Scientist: The target is a Fur family transcriptional regulator from Desulfovibrionaceae, or possibly one domain of it.
Target sequence: MKPPRSQRLQAIIARLHEGGYRVTPQREAILAAMADSPDHPTAEVVHRRLLPYIPDLSLATVYKTLTALKACGEVLELQFSNQDNRYDAARPKPHPHLICQGCGTVTDSDLPGVEAMALALAEATGYAITSHRLDFFGLCPACRARGAAD
Starting binder sequence: GREEFERRMRELRAESARLDAEFVEKFKAARRNGLSSEEALRLALPPVDFEDRYFAEKSKILDEEFERRLRQ

A model of the two together, with the target as the first chain:
């Protein structure tokens, strides 16, 4: 028995339909994997995770689906290096990220005060602020513990 | 019979894999050249939607095998 669609997945599917995109069973599987992925996967990671269940899934289908999600505002495309972009469809609105320089783990963060800073800047400059990017680089607790284990 | 079905499925999957590898190479090259994800996708995808072709051909092979098995 398949689990029911989550509310997040249902919302994503509705947005894609409104945008004129066809949601095939393969594309729905990609959307479901993205909706529940807290670890900010690359397109190649998503593809690799689905291959055991969908052996004929192409990377092209994964990229097409992610590009459609981005066009609908339902995924955050994250560039932390010059290599493959990462994707966050669980939290598609801008929010801070923590990047571990030891292991590459990307962690979501809820930093209080970011909204207040945006409001203060808008007041001071007259800008209508629509987006932001705030990334912090360092070492996660596991990597700090490995370096301190001496 | 079954050998022909398996051969047709292998050939279809091999063609799909070749097309997908070509897409990945083109897409990554476009991204290295600074194109956005949207621009890179447009350049790397073939003019004919090979996803639709793949599933149409897969459905045909499966339907013909199902009909063959019913006659046995």
């Amino acid at each position: 028995m398949k689990p029911p669609r989550s509310q997040r997945l249902q919302a994503i599917i509705a947005r894609l339909h409104e945008g004129g995109y066809r949601v095939t069973p393969q594309r729905e599987a990609i959307l479901a994997a993205m909706a529940d992925s807290p670890d900010h996967p690359t397109a190649e990671v998503v593809h690799r995770r689905l291959l055991p269940y969908i052996p004929d899934l192409s990377l092209a289908t994964v990229y097409k689906t992610l590009t459609a999600l981005k066009a609908c505002g339902e995924v955050l495309e994250l560039q932390f290096s010059n290599q493959d972009n990462r994707y966050d469809a669980a939290r598609p609105k801008p929010h801070p990220h923590l990047i571990c320089q030891g292991c590459g783990t990307v962690t979501d963060s809820d930093l209080p005060g970011v909204e207040a800073m945006a409001l203060a800047l808008a007041e001071a400059t007259g800008y209508a602020i629509t987006s932001h990017r705030l990334d912090f680089f360092g070492l996660c607790p596991a990597c700090r513990a490995r370096g301190a284990a001496d | 019979g079954r050998e022909e079905f398996e051969r047709r499925m292998r050939e279809l999957r091999a063609e799909s894999a070749r097309l997908d590898a070509e897409f990945v190479e083109k897409f990554k090259a476009a991204r290295r050249n600074g194109l956005s994800s949207e621009e890179a996708l447009r350049l790397a995808l073939p003019p004919v939607d090979f996803e639709d072709r793949y599933f149409a051909e897969k459905s045909k092979i499966l339907d013909e095998e199902f009909e063959r098995r019913l006659r046995q």
Every structure and effect discussed here is computed by a structural model: likely, but not verified by measurement. The first mutant joins Glu38→Asp in binder helix 2 with Leu45→Ile in the loop after it. Is it affinity-enhancing, affinity-reducing or neutral?

Colleague: Affinity-reducing, by prediction. In the parent sequence, Glu38 packs against target Lys70 and forms a salt bridge with it. Asp38 makes only faint contact with Lys70 and Thr67. Asp has the same charge on a shorter side chain, so it probably reaches Lys70 less well. Ile45 still packs on target Lys64, as Leu45 did, and binder Arg31 gains an H-bond to target Asn85. The parent sequence stays.

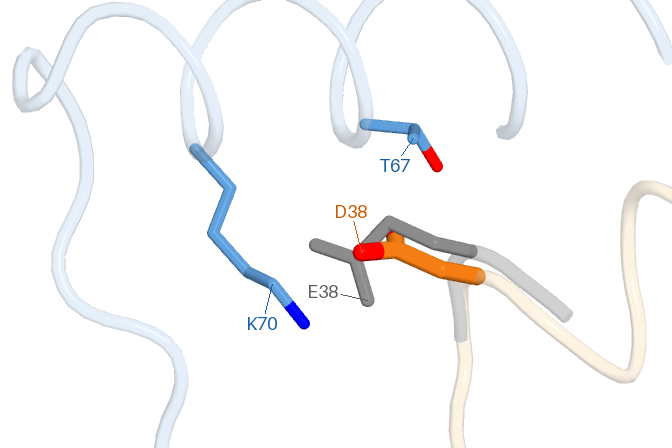
Close-up of Glu38→Asp, with the old side chain gray, the new one orange, and target residues Thr67 and Lys70 blue. These views use one predicted model apiece and draw its polar contacts as dashes; only those that persist from model to model count as bonds in the text.

Scientist: Next, Asp20→Glu + Val24→Leu, both in binder helix 1. Is this mutant predicted to bind more strongly?

Colleague: No, it is predicted to bind more weakly. Asp20 packs on target Ser58 and Leu59 and H-bonds to the backbone of Leu59 and Ala60, while Val24 packs on Leu59. The model doesn't settle on a placement for the mutant, so its new contacts can't be read. Both replacements are longer, and may fit poorly where compact side chains sat. The parent sequence is unchanged.

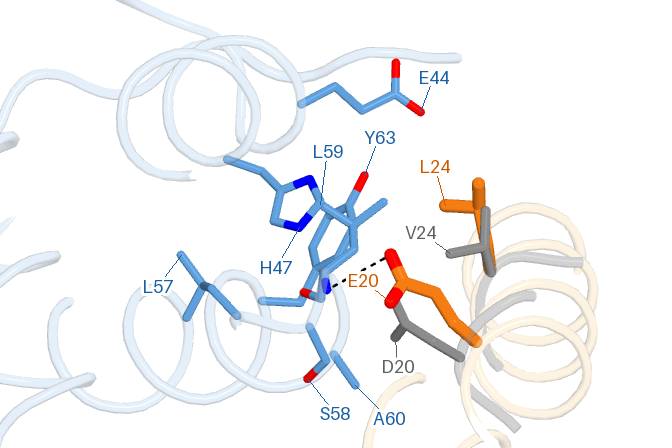
Close-up of Asp20→Glu and Val24→Leu beside target residues Ser58, Leu59, Ala60 and Tyr63.

Scientist: If Glu38→Gln in helix 2 were made with Lys58→Asn in helix 3, would binding suffer?

Colleague: Yes, and by a large margin in the predictions. Glu38 pairs with target Lys70, and Lys58 forms a salt bridge with target Asp56. Gln and Asn are both uncharged, so neither salt bridge can be kept, which probably contributes to the loss. The mutant's own pose is uncertain, and the two mutations can't be separated. Neither is kept.

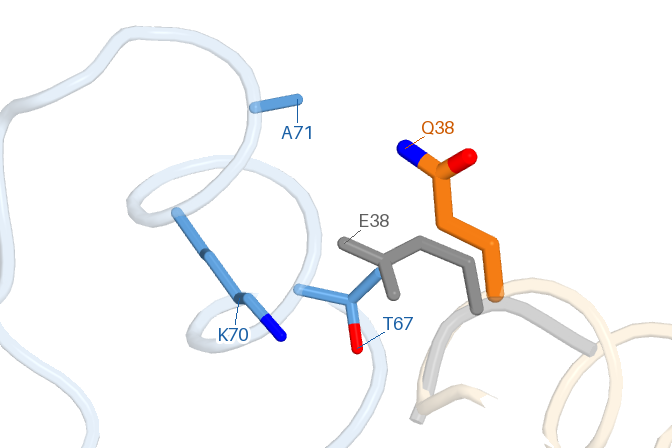
Close-up of Glu38→Gln, laid onto the parent's pose, near target residues Thr67, Lys70 and Ala71.

Scientist: Would Arg31→Lys in helix 1 + Asp49→Asn in the loop before helix 3 tighten or loosen the grip?

Colleague: Loosen it, according to the model. Arg31 has only slight contact with target Glu77 and Asn85, and Lys keeps its positive charge. Asp49 has a salt bridge with target Lys64 that neutral Asn can't form. That may matter, but with no reliable pose for the mutant, the contacts don't settle the cause. The parent sequence stands.

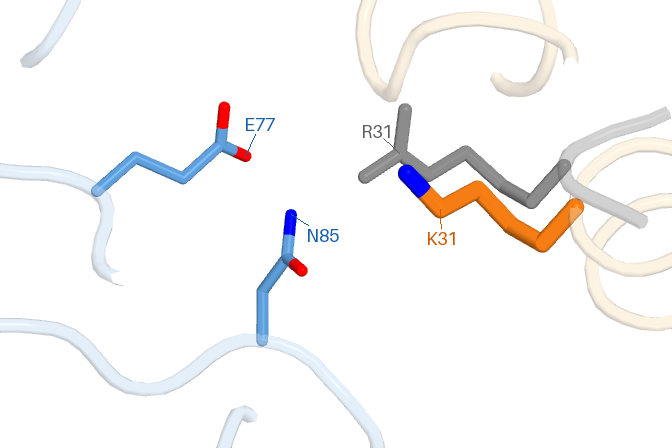
Close-up of Arg31→Lys with target residues Glu77 and Asn85.

Scientist: Now Phe27→Tyr in helix 1 + Lys60→Arg in helix 3. Would this mutant bind less well than the parent sequence?

Colleague: No, it is predicted to bind better. Phe27 packs on target Tyr63, and so does Tyr27, which keeps the aromatic ring and adds a hydroxyl. Residue 60 has no steady target contact as either Lys or Arg. Binder Ser37 even loses its H-bond to target Glu77, so the listed contacts don't explain the gain. Both mutations are carried forward.

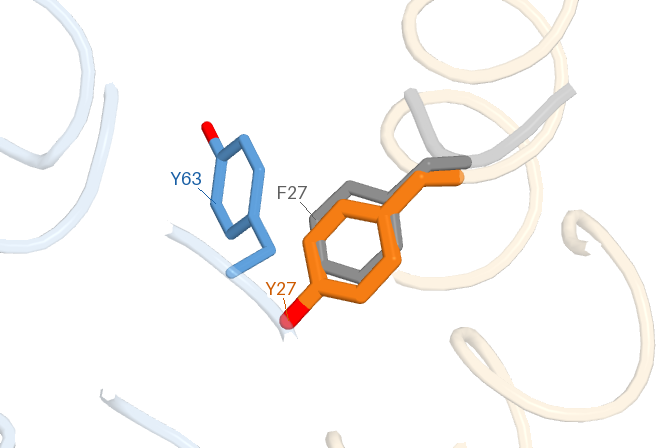
Close-up of Phe27→Tyr against target residue Tyr63.

Scientist: So the parent sequence now has Tyr27 and Arg60. How would you classify Leu41→Thr in helix 2 + Tyr54→Phe in helix 3?

Colleague: Affinity-reducing, with a large predicted drop. Leu41 packs on target Tyr63, Lys64 and Thr67; Thr41 swaps that packing for an H-bond to Thr67. Tyr54 both packs on target Asp56 and H-bonds to it, whereas Phe54 only packs. Losing the hydroxyl probably costs something, though this mutant alone can't divide the blame. Neither mutation is kept.

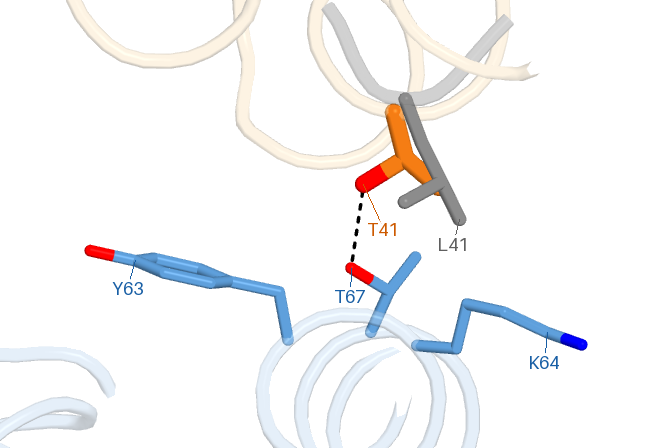
Close-up of Leu41→Thr with target residues Tyr63, Lys64 and Thr67.

Scientist: Take Leu41→Thr again, this time with Leu45→Asp in the nearby loop. Is stronger binding predicted?

Colleague: Yes, this mutant appears to bind more strongly. Thr41 packs on target Lys64 and H-bonds to Thr67. Leu45 only packed on Lys64; Asp45 packs there and adds a salt bridge, so placing a negative charge opposite this lysine is a likely source of the gain. Nearby, binder Phe23 shifts its packing from Tyr63 to Lys64, Val24 now touches Tyr63, and Glu51 packs on target Thr61. Both mutations join the parent sequence.

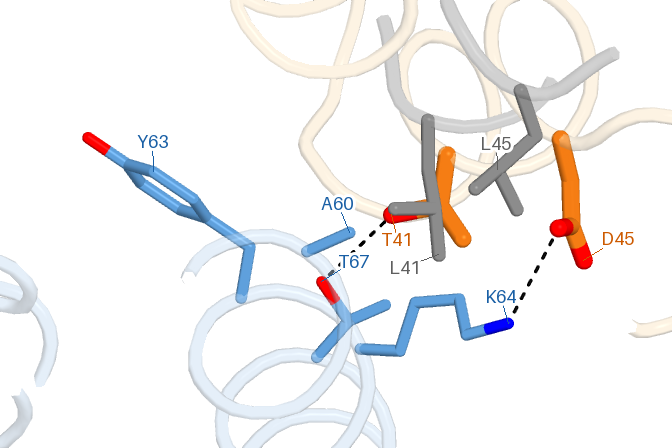
Close-up of Leu41→Thr and Leu45→Asp around target residues Ala60, Tyr63, Lys64 and Thr67.

Scientist: If Tyr54→Trp and Phe55→His were made side by side in helix 3, would binding suffer?

Colleague: Yes, severely, in the predictions. Trp54 still packs on target Asp56 but lacks the H-bond Tyr54 made. Phe55 packs on target Gln26 and Asp56, while His55 has no steady contact. Binder Asp49 also loses its salt bridges with target Arg27 and Lys64. The smaller, more polar His may be a poor stand-in for Phe, but the two changes are not isolated. The parent sequence remains as it was.

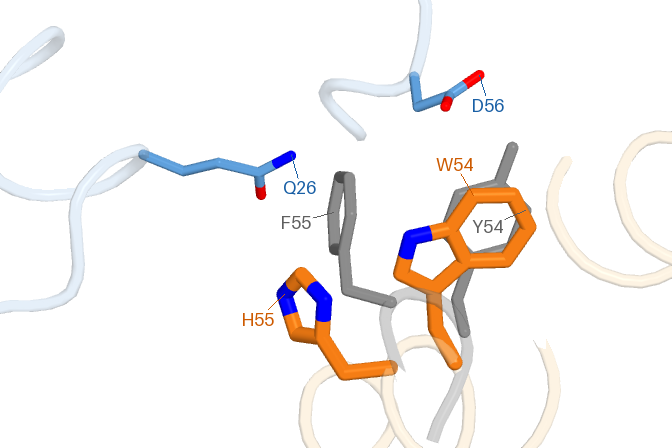
Close-up of Tyr54→Trp and Phe55→His near target residues Gln26 and Asp56.

Scientist: Three together now: Ser16→Phe in helix 1, with Val48→Tyr and Asp49→Gly in the loop before helix 3. Tighter or looser?

Colleague: Tighter, as modelled. Ser16 had no steady target contact, but Phe16 packs on target Ser58, and that added contact may help. Residue 48 touches nothing steadily before or after. Gly49 gives up Asp49's salt bridges with Arg27 and Lys64, and binder Asp52 loses one with target Arg22. Meanwhile binder Glu51 gains a salt bridge with Lys64 and an H-bond to the backbone of Thr61, though it no longer packs on Thr61. So Asp49 looks dispensable in this setting. All three mutations are carried forward.

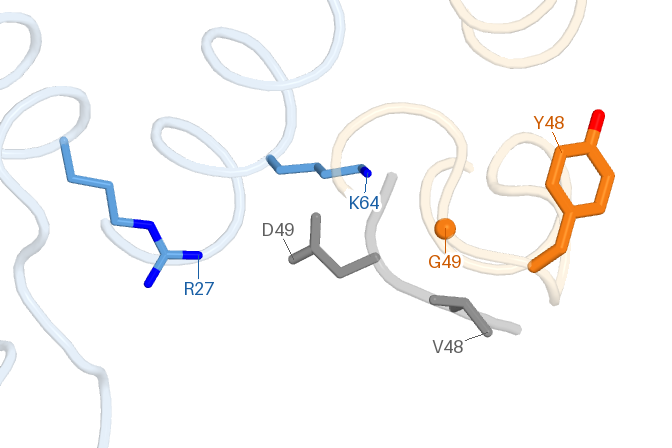
Close-up of Val48→Tyr and Asp49→Gly with target residues Arg27 and Lys64.

Scientist: With those in the parent sequence, consider Phe23→Leu + Val24→Pro, neighbors in helix 1. Would it bind less well?

Colleague: Yes, far less well by prediction. Leu23 packs on target Ala60 and Tyr63, where Phe23 packed on Ala60 and Lys64. Pro24 touches the same Leu59 and Tyr63 as Val24 did. The direct contacts therefore look similar, but proline tends to disrupt helices, which is a plausible reason. Further along, Lys28 loses its salt bridge with target Glu44, and Glu51 its H-bond to the Thr61 backbone. The parent sequence doesn't change.

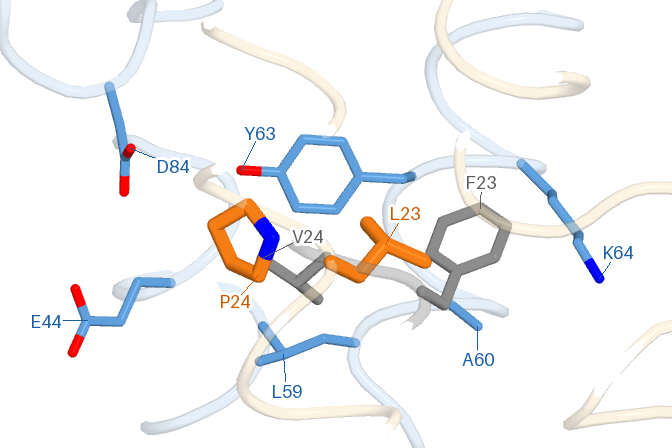
Close-up of Phe23→Leu and Val24→Pro among target residues Leu59, Ala60, Tyr63 and Lys64.

Scientist: How about Tyr27→Ile in helix 1 + Glu38→Phe in helix 2: enhancing, reducing or neutral?

Colleague: Strongly affinity-reducing, the model suggests. Ile27 still packs on target Tyr63, and Phe38 still packs on Thr67, as Glu38 does in this parent. Ile does lack an aromatic ring to set against Tyr63, which may be part of the cost. Around them, Phe23 loses its packing on Lys64, Val24 its packing on Tyr63, and Lys28 a salt bridge with target Asp84. Ser37 regains an H-bond to Glu77, evidently without compensating. Both mutations are dropped.

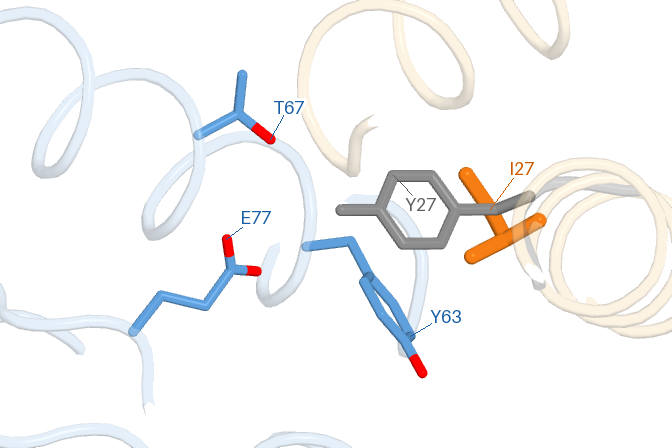
Close-up of Tyr27→Ile with target residues Tyr63, Thr67 and Glu77.

Scientist: Does Asp20→Trp in helix 1 + Phe55→Trp in helix 3 give stronger predicted binding?

Colleague: No, much weaker. Asp20 packs on Ser58 and Leu59 and H-bonds to the backbone of Leu59 and Ala60. Trp is far bulkier and has no carboxylate, so it is unlikely to replace those contacts. Phe55 packs on Asp56 in this parent, but the mutant's pose is too uncertain to show what Trp55 does. The parent sequence is kept.

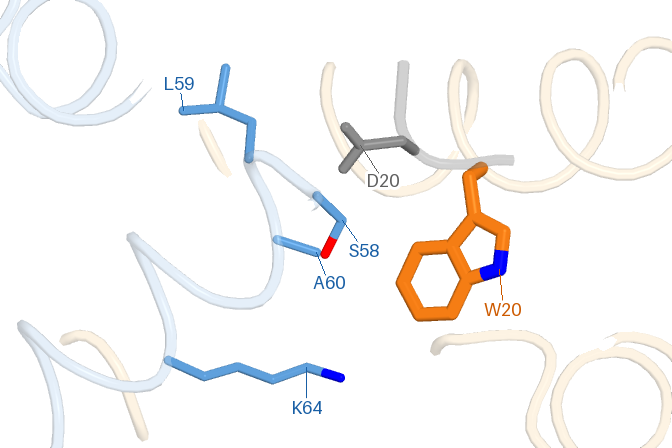
Close-up of Asp20→Trp, laid onto the parent's pose, near target residues Ser58, Leu59, Ala60 and Lys64.

Scientist: If Phe23→Glu in helix 1 were combined with Glu38→Phe in helix 2, would binding suffer?

Colleague: Yes, it is expected to weaken. Glu23 still packs on Ala60 and even gains a salt bridge with Lys64. Phe38 has only a weak touch on Thr67, and Glu51 loses its H-bond to the Thr61 backbone. Swapping a greasy ring for a charge beside Ala60 may cost more than the new salt bridge returns, but the contacts don't prove it. Neither mutation is adopted.

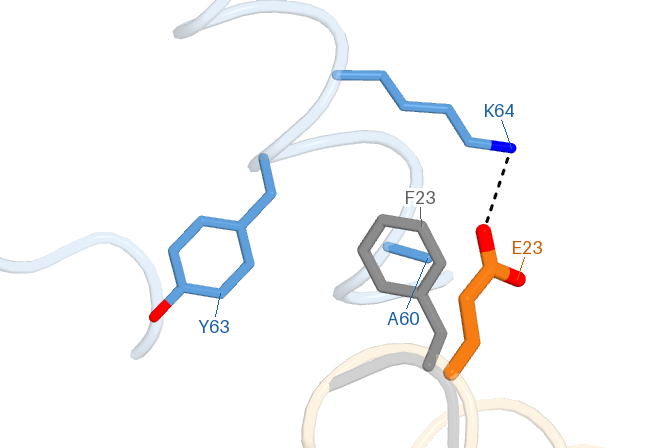
Close-up of Phe23→Glu with target residues Ala60, Tyr63 and Lys64.

Scientist: Thr41→Tyr in helix 2 + Lys58→Met in helix 3: does that tighten or loosen the grip?

Colleague: Loosen it, and greatly, in the predictions. Thr41 H-bonds to target Thr67, and Lys58 has its salt bridge with Asp56. Met carries no charge, so that salt bridge must go, a likely part of the loss. Where the much larger Tyr41 would sit is unclear from the model. The parent sequence holds.

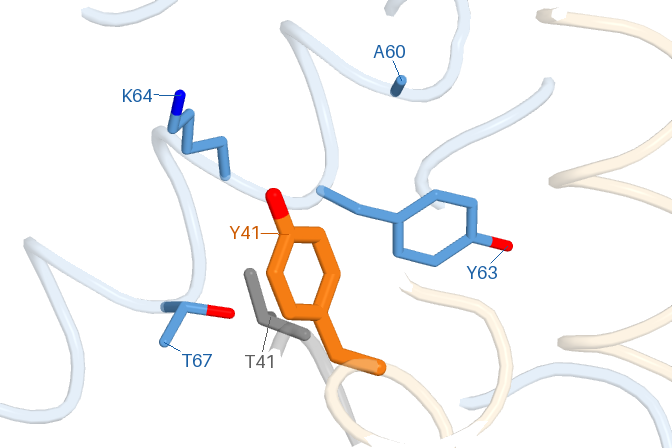
Close-up of Thr41→Tyr near target residues Ala60, Tyr63, Lys64 and Thr67.

Scientist: And Asp20→Glu in helix 1 + Asp45→Ser in the loop + Glu51→Thr in helix 3? Less well than the parent sequence?

Colleague: Yes, far less well, by prediction. Asp45 and Glu51 both form salt bridges with target Lys64, and Glu51 also H-bonds to Ser58 and Thr61. Ser and Thr are neutral, so Lys64 loses both negative partners, probably a sizeable cost. Glu20 keeps the charge of Asp20 on a longer chain, but no dependable pose shows where it goes. None of the three is kept.

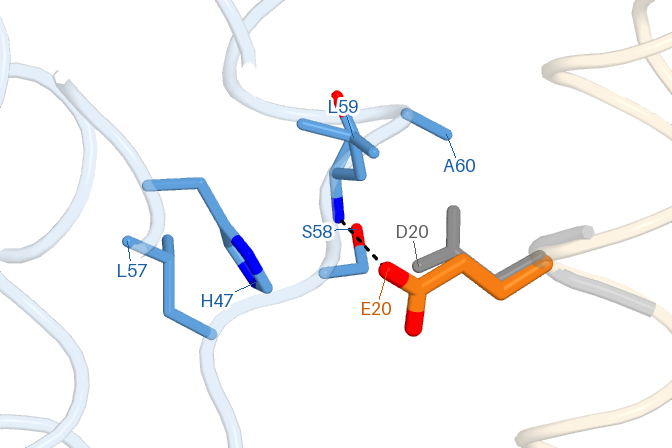
Close-up of Asp20→Glu with target residues Leu57, Ser58, Leu59 and Ala60.

Scientist: Classify Phe16→Tyr + Asp20→Gln, both in helix 1.

Colleague: Affinity-reducing, with a large predicted effect. Tyr16 still packs on Ser58 and gains an H-bond to the backbone of Asp56. Gln20 still packs on Ser58 and Leu59 but loses Asp20's H-bonds to the backbone of Leu59 and Ala60, and Glu51 loses its own to Thr61. The missing carboxylate at 20 is the likelier culprit, though the pair isn't separated. The parent sequence is retained.

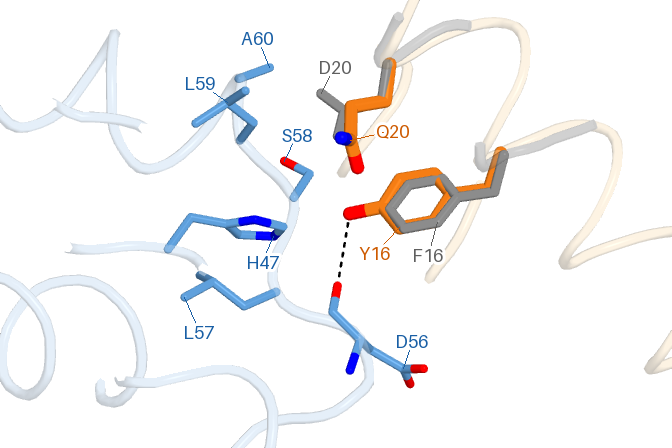
Close-up of Phe16→Tyr and Asp20→Gln near target residues Asp56, Ser58, Leu59 and Ala60.

Scientist: And Phe16→His + Lys28→Tyr, also in helix 1. Is it predicted to bind more strongly?

Colleague: No, far more weakly. His16 trades packing on Ser58 for an H-bond to the Asp56 backbone. Lys28 has salt bridges with target Glu44 and Asp84; uncharged Tyr28 can't form them and only grazes Asp84, which probably hurts. Glu51 also loses its H-bonds to Ser58 and the Thr61 backbone. Both mutations are rejected.

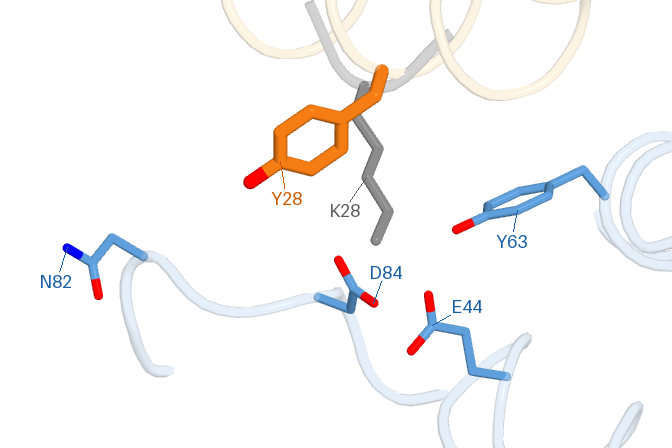
Close-up of Lys28→Tyr with target residues Glu44, Tyr63, Asn82 and Asp84.

Scientist: Which sequence is the overall best, then?

Colleague: The parent sequence that took in Phe16, Tyr48 and Gly49, on top of Tyr27, Arg60, Thr41 and Asp45. It is predicted to bind far better than the starting design.
Final binder sequence: GREEFERRMRELRAEFARLDAEFVEKYKAARRNGLSSEEATRLADPPYGFEDRYFAEKSRILDEEFERRLRQ

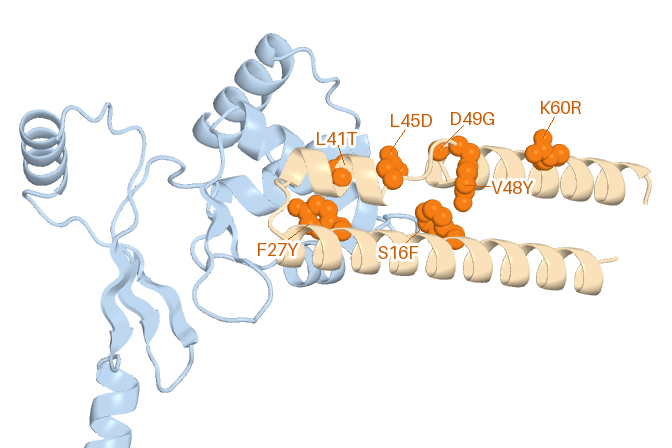
The whole final complex, target pale blue and binder pale orange, with side chains that differ from the start as orange spheres.

Scientist: What does this target want from a binder?

Colleague: The predictions favor matching its charges first. Target Lys64 wants negative partners, supplied here by Asp45 and Glu51. Asp56 suits a positive Lys58 and the hydroxyl of Tyr54, and Glu44 and Asp84 suit Lys28. Every mutant that neutralizes Lys58 or Lys28, or removes the Tyr54 hydroxyl, does far worse, though always with another mutation present.

Asp20 is the polar anchor, reaching the backbone of Leu59 and Ala60. Glu, Gln and Trp all accompany losses there, so keep a short acid. Keep Glu38 too: Asp, Gln and Phe each appear only in weaker mutants.

Around Ala60 and Tyr63, favor Phe23, Val24 and an aromatic residue at 27. Phe16 on Ser58 and Phe55 by Asp56 also look worth keeping, and a small Thr41 serves Thr67 better than a bulky Tyr seems to.

Avoid proline in helix 1, oversized side chains at 20, and neutral ones where a salt bridge exists. Asp49 is the exception: its loss is tolerated once Asp45 and Glu51 cover Lys64. Since nearly all these mutations came in groups, treat each single-position lesson as a lean, not a proof.